# Nanobody mutations at the interface with an archaeal HTH arsR-type domain-containing protein

Target, an HTH arsR-type domain-containing protein from Archaea: MDQESIFIEVFGNNPVMKVLDFLITYQSYDYPLTEIAKNSEVSYSTLQTFWNNLEKNKIVIKTRRIGKSDMYKLNTTNPAVKQLIKLDWNLIKGTELESAI

Starting nanobody (numbered sequentially, not by an antibody scheme): QVQLQESGGGLVQAGGSLRLSCAASGRISNIFAVGWYRQAPGKEREFVATITWGEYSLYADSVKGRFTISRDNAKNTVYLQMNSLKPEDTAVYYCAAQLKKYSSRLSSAESYDYWGQGTQVTVSS

Folding the sequences together gives this model.
């Protein structure tokens, strides 16, 4: 069993792709940045180098504040994000088709 | 860390319907997909259907068009609506959770980390 997702296999094991893969995979939930970094296997400092670009372009959204922590998730109302999610699903389906042949 | 409880199995006549439920509890924020497998006596466990938390689903050919998988996020529950049931659908139905998105097939049993206890579905002719 391979440890990486098909998304990472196709697009590469780099910090931005690992964070996007995590957010797509668990899109039903929100997380503080510390949990996003931890679960993506990306340092918090590295995450901060690109998080503002994701937020500025509405790829991610702040959902709520719990104490001093802001919670974030993938912005699934954004048409670009919808296409990214669909692309990931099509990659997943591709592994099923190849196995069936 | 994740517990799955199936319910809704039982005895039904051919052509009838049943709805199975799989309630998830524990650390459910770590779940990528929930699916159903079934095993008839003397047979290998086979894939039935799965749904991702992104609401995409995949079905085995043998149930496509008859079974519908769905979820209720408020109840952390996945449903399998089984219509037009046949005697061949008789089996123990297992709910399973896949925690991570692996490069392996979503329908592969080896991709599922937690399994329920199973619920019996019996379809009489």
């Amino acid at each position: 069993m391979d440890q990486e997702s098909i998304f990472i296999e196709v697009f590469g094991n780099n910090p931005v792709m690992k964070v996007l893969d995590f957010l797509i995979t668990y899109q039903s939930y929100d997380y503080p940045l510390t949990e996003i970094a931890k679960n993506s296997e990306v340092s918090y400092s590295t995450l901060q180098t690109f998080w503002n670009n994701l937020e500025k372009n509405k790829i991610v959204i702040k959902t709520r504040r719990i104490g001093k922590s802001d919670m974030y998730k993938l912005n699934t109302t954004n048409p670009a994000v919808k296409q990214l999610i669909k692309l990931d699903w099509n990659l997943i389906k591709g592994t099923e088709l190849e196995s069936a042949i | 860390q994740v517990q799955l409880q199936e319910s809704g199995g039982g005895l039904v006549q051919a052509g009838g319907s049943l709805r199975l439920s799989c309630a998830a509890s524990g650390r459910i924020s770590n779940i990528f997909a929930v699916g159903w497998y079934r095993q008839a006596p003397g047979k290998e466990r086979e894939f039935v259907a799965t749904i991702t938390w992104g609401e995409y689903s995949l079905y085995a050919d043998s149930v496509k068009g008859r079974f519908t998988i769905s979820r209720d996020n408020a109840k952390n529950t996945v449903y399998l609506q089984m219509n037009s049931l046949k005697p061949e659908d008789t089996a123990v139905y297992y709910c399973a959770a896949q925690l991570k998105k692996y490069s392996s097939r979503l329908s592969s049993a080896e991709s599922y980390d937690y399994w329920g206890q199973g619920t019996q579905v019996t379809v009489s002719s």

All structures and changes in binding described here are predictions of a computational model, not experimental observations.

## CDR1 and the CDR3 contacts around target Thr25 and Asp88

The first mutant, Asn30→Arg in the binder's CDR1, is level with the starting design by the score. Asn30 only grazes target Tyr26, whereas the longer arginine reaches target Asn39 and forms a hydrogen bond. That bond brings no evident benefit here, and the starting sequence remains the working design.

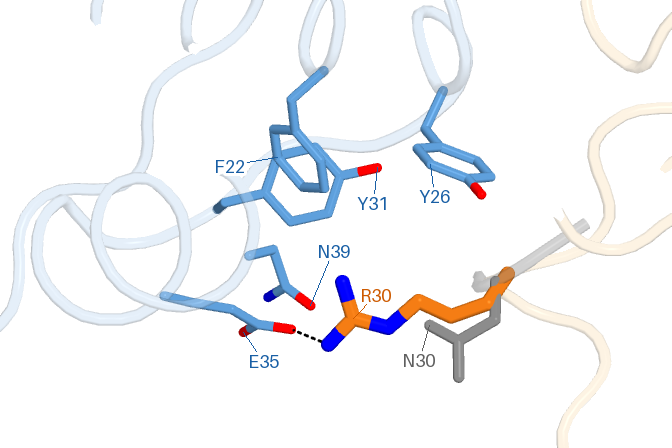
Asn30→Arg, with the old side chain in gray, the new one in orange, and target Phe22, Tyr26, Tyr31, Glu35 and Asn39 in blue. In every panel, a dashed line is a polar contact in that particular model; some don't hold up in repeat predictions, and the text doesn't count them.

The CDR3 pair Lys101→Gln and Leu106→His comes out far behind in the prediction. Lys101 forms salt bridges with target Asp21 and Asp88 and a hydrogen bond with Thr25, while Leu106 rests against target Trp89 and Ile92. The mutant cannot be placed reliably on the target, so its contacts are unknown. Losing either the positive charge or the nonpolar packing could be responsible.

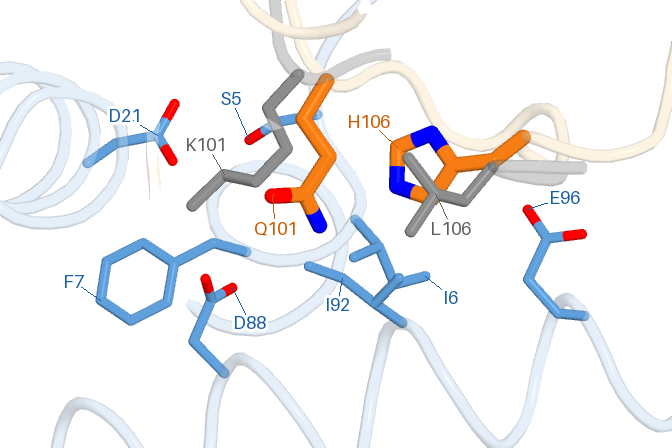
Lys101→Gln and Leu106→His, with target Asp21, Asp88, Ile92 and Glu96.

Phe32→Trp in CDR1, combined with Leu99→Phe in CDR3, is inferior by the score. The tryptophan stays against target Thr25 and also reaches Ile92, and binder residue 99 keeps its backbone hydrogen bond to target Tyr26. Binder Asn30 and Arg105 gain hydrogen bonds as well, so the contacts do not explain the decline.

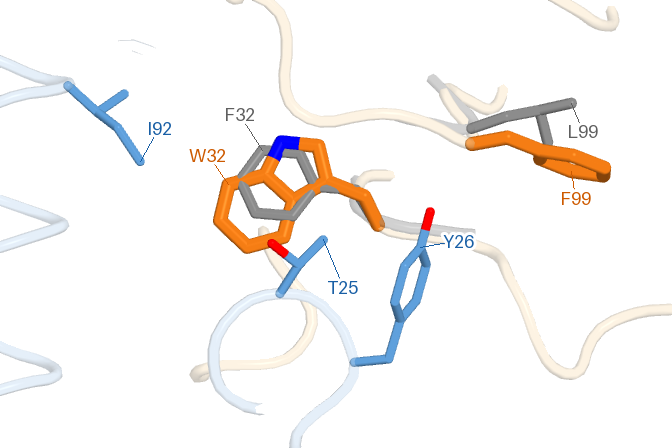
Phe32→Trp and Leu99→Phe, with target Thr25, Tyr26 and Ile92.

Lys101→Arg in CDR3 comes out ahead in the prediction and becomes the working design. Arginine preserves the salt bridges to target Asp21 and Asp88 and the hydrogen bond to Thr25, and adds a bond to the Asp21 backbone. Its guanidinium group, which donates hydrogen bonds in several directions, probably suits this acidic site better than lysine's amine. The gain comes despite lost packing against target Asp88 and Ile92 and the loss of some CDR2 contacts. Elsewhere, binder Asn73 acquires a hydrogen bond to target Ser28.

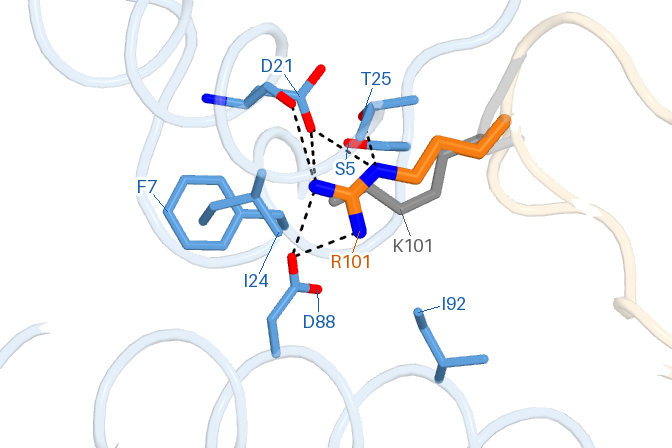
Lys101→Arg, with target Ser5, Asp21, Thr25, Asp88 and Ile92.

A mutant carrying Ile28→Trp and Phe32→Tyr in CDR1 and Leu106→Val in CDR3 is far inferior by the score. Binder residue 28 trades a backbone hydrogen bond to target Tyr29 for packing against it, and Tyr32 lies on target Thr25 as phenylalanine does. Val106 retains the backbone bond to target Glu96 but falls short of Trp89 and Ile92. That lost hydrophobic contact is a plausible cause, although the three mutations are not separated.

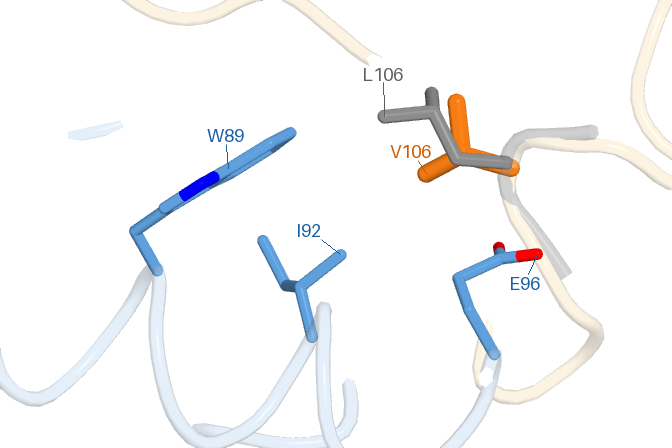
Leu106→Val, with target Trp89, Ile92 and Glu96.

## The target's Trp89 helix and N-terminus

With Tyr56→Phe in CDR2 and Tyr102→Arg in CDR3, the binder comes out behind in the prediction. Phe56 keeps the tyrosine's contacts with target Ile85 and Trp89, and Arg102 settles against target Gln3, which Tyr102 only brushes. New polar contacts appear elsewhere, including a salt bridge from binder Lys100 to target Glu41, but three hydrogen bonds disappear, among them the one from binder Arg101 to the target Asp21 backbone. The cost cannot be assigned to either mutation.

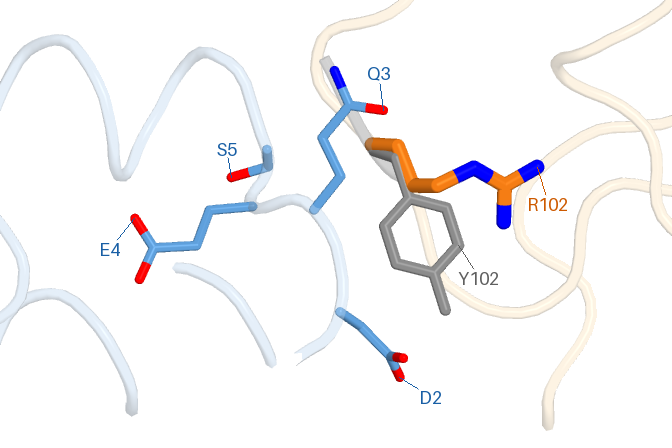
Tyr102→Arg, with target Asp2, Gln3, Glu4 and Ser5.

Tyr102→Ser alone leaves the score essentially unchanged and is not carried forward. The tyrosine lies loosely along target residues 2 to 5, and the serine sits against target Gln3. The aromatic ring appears to contribute little beside this polar stretch.

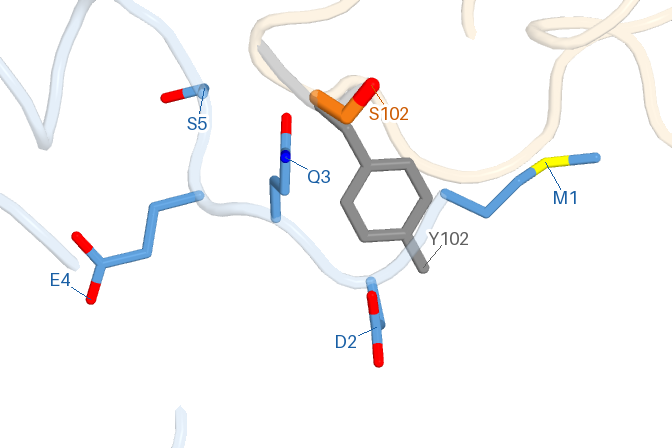
Tyr102→Ser, with target residues Met1 to Ser5.

Leu58→Ala in CDR2 comes out far behind in the prediction. Leucine lies against target Glu96, on the helix that also carries Trp89, and with alanine in its place the model finds no dependable arrangement of the complex. This single mutation suggests that the leucine's bulk helps seat CDR2 on the helix, more than its modest contact would imply.

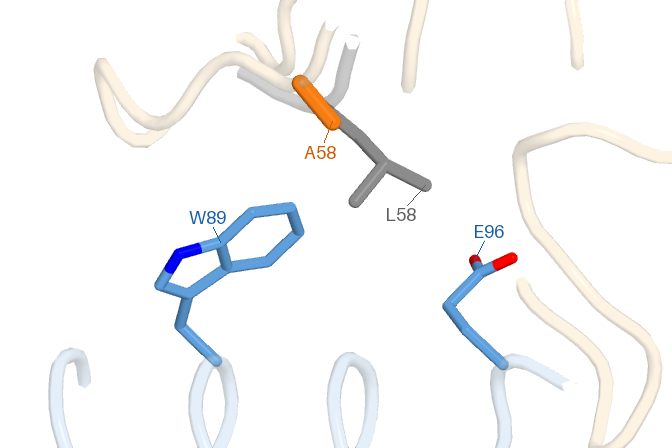
Leu58→Ala, with target Trp89 and Glu96.

The nearby Tyr56→Val is far inferior by the score. Tyrosine spans target Ile85 and Trp89, one helical turn apart, whereas valine reaches only Trp89. Binder Asn73 and Arg101 each lose a hydrogen bond, while Asn30 and Trp53 each gain one. A short, branched side chain probably cannot cover this hydrophobic surface as a ring does.

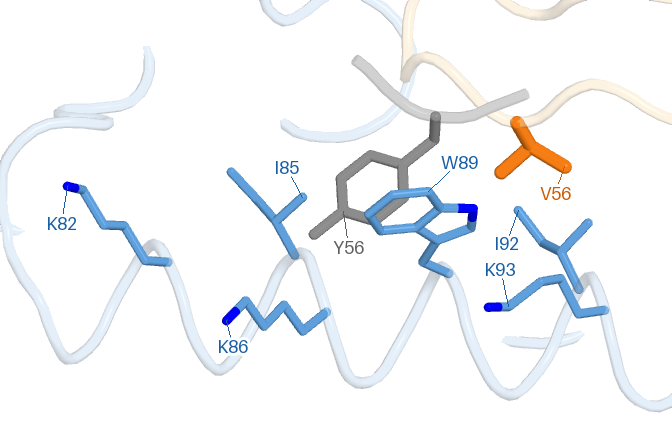
Tyr56→Val, with target Ile85, Lys86, Trp89 and Ile92.

Tyr102→Asn comes out even with the working design, which is retained. Like tyrosine, asparagine merely skims the target's N-terminus. Binder Lys100 gains a salt bridge to target Glu41 and binder Arg101 loses its bond to the target Asp21 backbone, with no clear net effect.

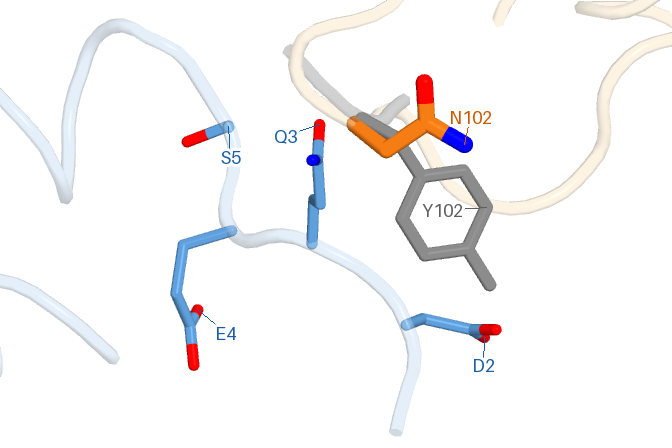
Tyr102→Asn, with target Asp2, Gln3, Glu4 and Ser5.

The CDR3 triple mutant Arg101→Lys, Tyr102→Ser and Ser103→Gly is inferior by the score. Lysine keeps both salt bridges but lacks the bond to the target Asp21 backbone. Glycine maintains the main-chain pairing with target Glu4 but gives up the serine's hydrogen bond to Gln3. Ser102 makes only glancing contact and is neutral alone, so the cost probably arises at binder position 101, position 103 or both.

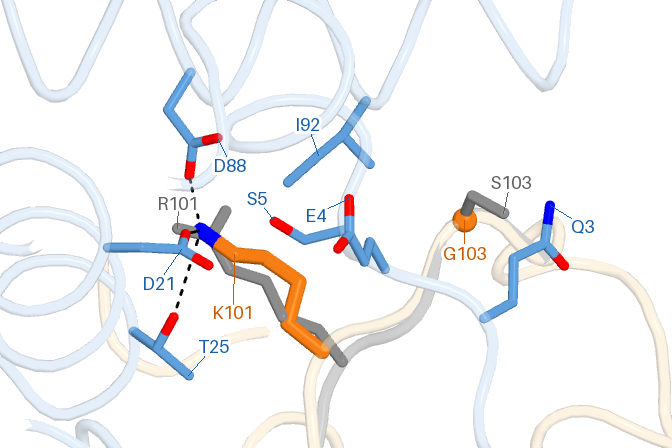
Arg101→Lys and Ser103→Gly, with target Gln3, Glu4, Asp21, Thr25 and Asp88.

Thr52→Phe in CDR2 and Arg105→His in CDR3 together come out behind in the prediction. Threonine hardly reaches target Trp89, whereas phenylalanine presses on both Trp89 and Ile92. Histidine keeps the arginine's contact with target Ser99 but not with Glu96, and binder Leu106 comes away from target Trp89. The new phenyl ring may compete with Leu106 for space, or the acidic end of the helix may prefer arginine; this pair cannot distinguish the two.

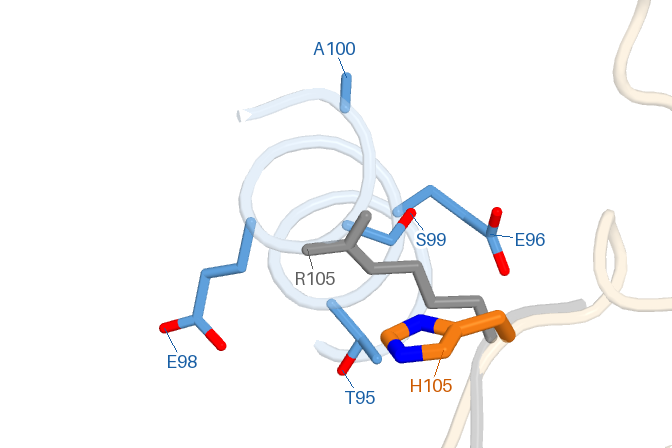
Arg105→His, with target Thr95, Glu96, Glu98 and Ser99.

## The target's Tyr26 loop and the adjoining helical surface

Asn30→Arg in CDR1 with Thr52→Leu in CDR2 is superior by the score, and both mutations join Arg101 in the working design. Where asparagine makes only faint contact, Arg30 lies among target Phe22, Tyr26, Tyr29 and Tyr31 and hydrogen-bonds to Asn39. Such aromatic surroundings generally suit a flat, positively charged group. Leu52 closes a nonpolar contact with target Trp89.

Next to it, binder Trp53 gains hydrogen bonds to the backbone of target Ile24 and Thr25 and a contact with Asp88, while binder Ile28 and Ser29 lose their backbone bonds to the target. Arg30 alone is neutral in the starting design, so the gain may depend on Leu52 or on the combination, but Leu52 is not tested by itself.

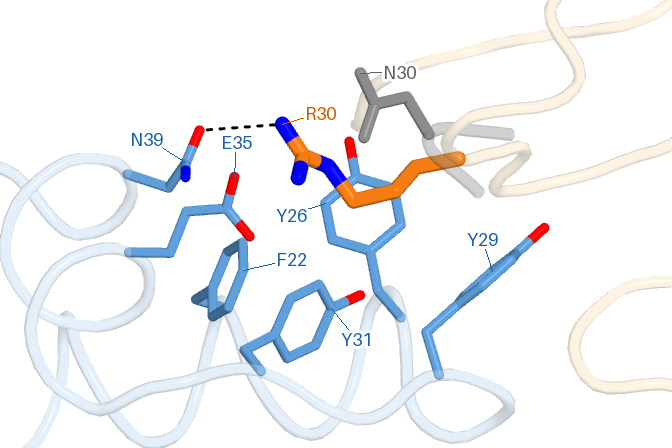
Asn30→Arg, with target Phe22, Tyr26, Tyr29, Tyr31 and Asn39.

Arg101→Ser comes out behind the new working design. Serine is short and uncharged, and it forfeits the salt bridges to target Asp21 and Asp88 along with the hydrogen bond to Thr25. Leaving the two carboxylates without their positive partner is the likely cost.

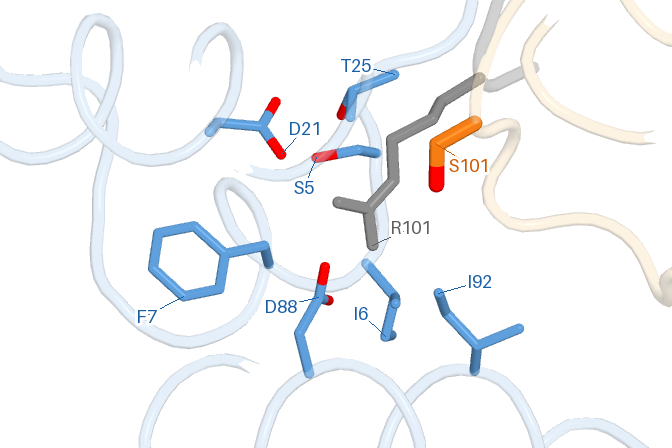
Arg101→Ser, with target Ser5, Asp21, Thr25, Asp88 and Ile92.

Three CDR2 mutations, Leu52→Phe, Trp53→Met and Leu58→Gly, give a mutant that is far inferior by the score. In the working design, Trp53 is wedged between target Ile24, Thr25 and Gln27 and the helix residues Ile85, Asp88, Trp89 and Ile92. Methionine keeps only the packing with Ile24, Thr25 and Ile92, and loses both hydrogen bonds to the target backbone. Gly58 drops the contact with target Glu96, while Phe52 adds one with target Ile92. The losses at binder positions 53 and 58 probably dominate, in unknown proportions.

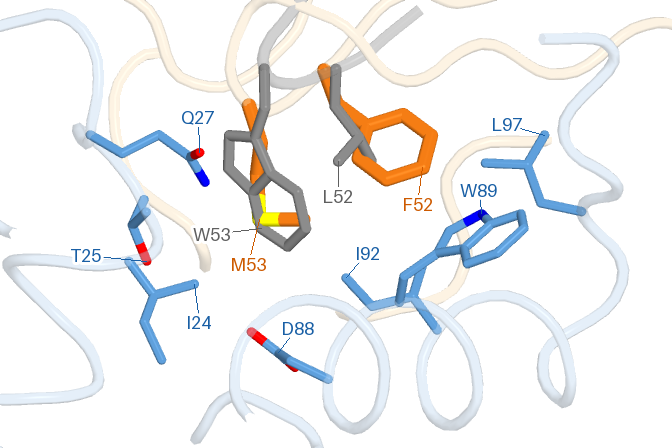
Trp53→Met and Leu52→Phe, with target Ile24, Thr25, Gln27, Asp88, Trp89 and Ile92.

Arg101→Ile is inferior by the score. Isoleucine fits against target Thr25 and Ile92 but has no way to pair with Asp21 or Asp88. Nonpolar packing seems unable to replace the arginine's salt bridges and hydrogen bonding.

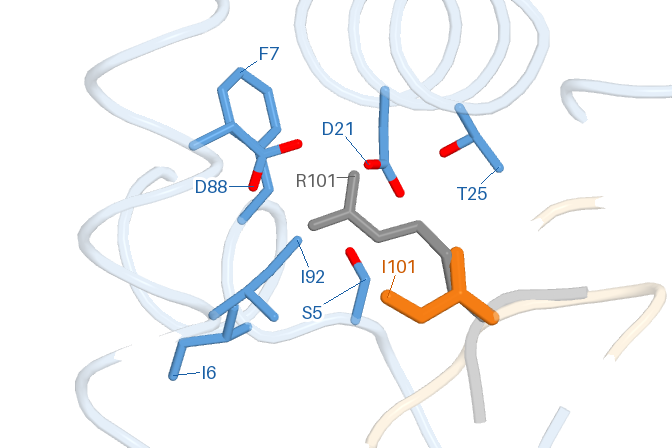
Arg101→Ile, with target Asp21, Thr25, Asp88 and Ile92.

Leu99→Thr with Lys100→Arg, both in CDR3, roughly ties with the working design and is not adopted. Binder residue 99 bonds to target Tyr26 through its backbone, which threonine does just as leucine does, and residue 100 stays at the fringe of that tyrosine with either side chain. Binder Ile28 and Ser29 pick up contacts with the target loop while Arg30 loses one.

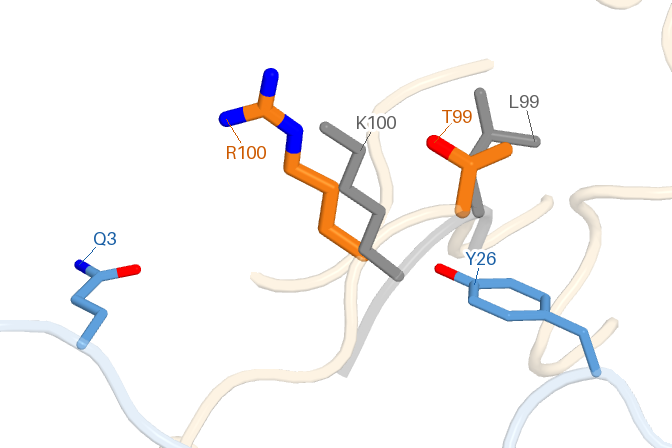
Leu99→Thr and Lys100→Arg, with target Gln3 and Tyr26.

The reversion Arg101→Lys, made alone, comes out behind in the prediction. Lysine retains both salt bridges and the bond to target Thr25, and even adds packing against Asp88 and Ile92. However, binder Arg30 leaves target Tyr26 and Tyr31, and binder Trp53 leaves target Ile92, although binder Ser29 and Ser103 gain contacts. Charge alone therefore seems insufficient to explain the preference for arginine. Nor can the bond to the target Asp21 backbone explain it, since Arg101 does not make that bond in this working design.

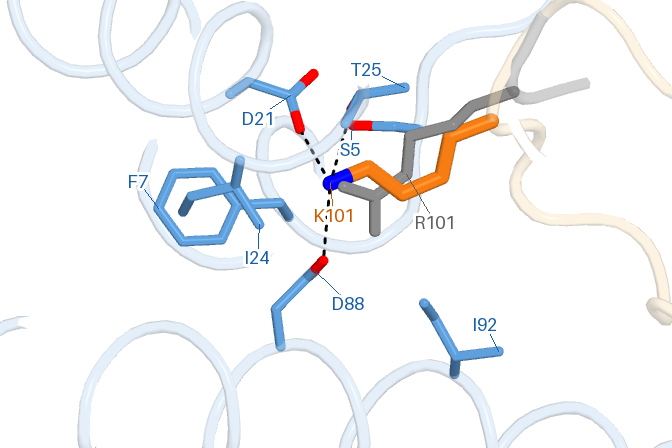
Arg101→Lys, with target Ser5, Asp21, Thr25, Asp88 and Ile92.

The CDR3 combination Gln98→Ala, Leu99→Thr and Tyr102→Ser comes out ahead in the prediction and becomes the working design. Binder residue 98 has no stable target contact before or after, Thr99 keeps the backbone bond to target Tyr26, and Ser102 gives up the tyrosine's packing against target Met1 and Gln3. In CDR1, Ser29 now meets target Tyr29 and Phe32 meets target Tyr26, while Arg30 loses target Tyr31.

These contacts do not readily explain the gain. Thr99 and Ser102 each appear in earlier neutral mutants, which hints at an indirect effect of Ala98 on loop shape, but no mutant isolates it.

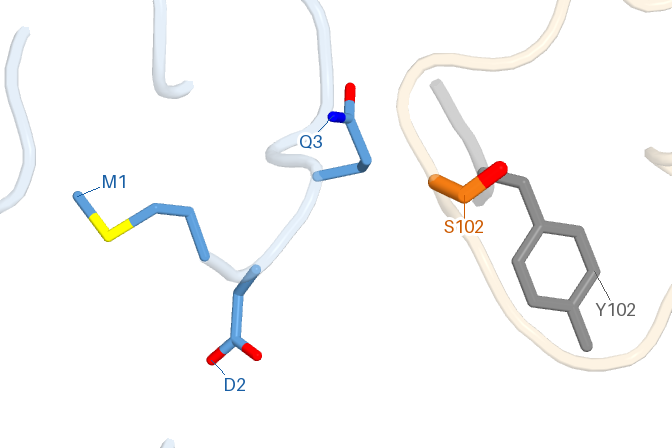
Tyr102→Ser, with target Met1, Asp2 and Gln3.

## The interface as a whole

The best design carries Asn30→Arg, Thr52→Leu, Gln98→Ala, Leu99→Thr, Lys101→Arg and Tyr102→Ser, and it is far superior to the starting nanobody by the score.

Its sequence is: QVQLQESGGGLVQAGGSLRLSCAASGRISRIFAVGWYRQAPGKEREFVATILWGEYSLYADSVKGRFTISRDNAKNTVYLQMNSLKPEDTAVYYCAAATKRSSSRLSSAESYDYWGQGTQVTVSS

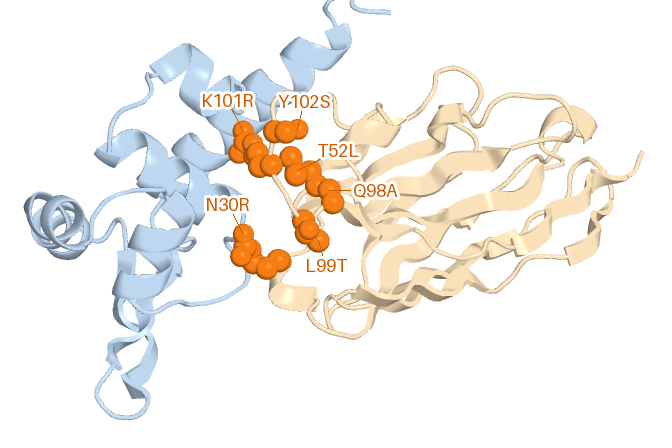
The final complex, with the target in pale blue, the binder in pale orange and the side chains that differ from the start as orange spheres.

The predictions favor arginine at binder position 101, where it pairs with target Asp21 and Asp88 and hydrogen-bonds to Thr25. This is the best-supported preference, since lysine, serine and isoleucine each fall behind it in single-residue comparisons.

Along the target helix from Ile85 to Glu96, they favor substantial aromatic and aliphatic side chains: binder Leu52, Trp53, Tyr56, Leu58 and Leu106. Shortening Tyr56 or Leu58 alone carries a large predicted cost, while the evidence for the other three comes from combined mutations. Binder Arg105 and Ser107 add hydrogen bonds to target Thr95 and Glu96, respectively. Near target Tyr26 and Asn39, the long, charged side chain of binder Arg30 is favored in the company of Leu52.

Binder position 102 accepts small polar residues, and position 99, which bonds through its backbone, accepts threonine. The predictions argue against removing the charge at position 101 or trimming the side chains that cover the helix. They also give no support to adding aromatic bulk just to gain contacts, as every mutant with a bulkier aromatic residue at binder position 32 or 52 falls behind, though always alongside other mutations.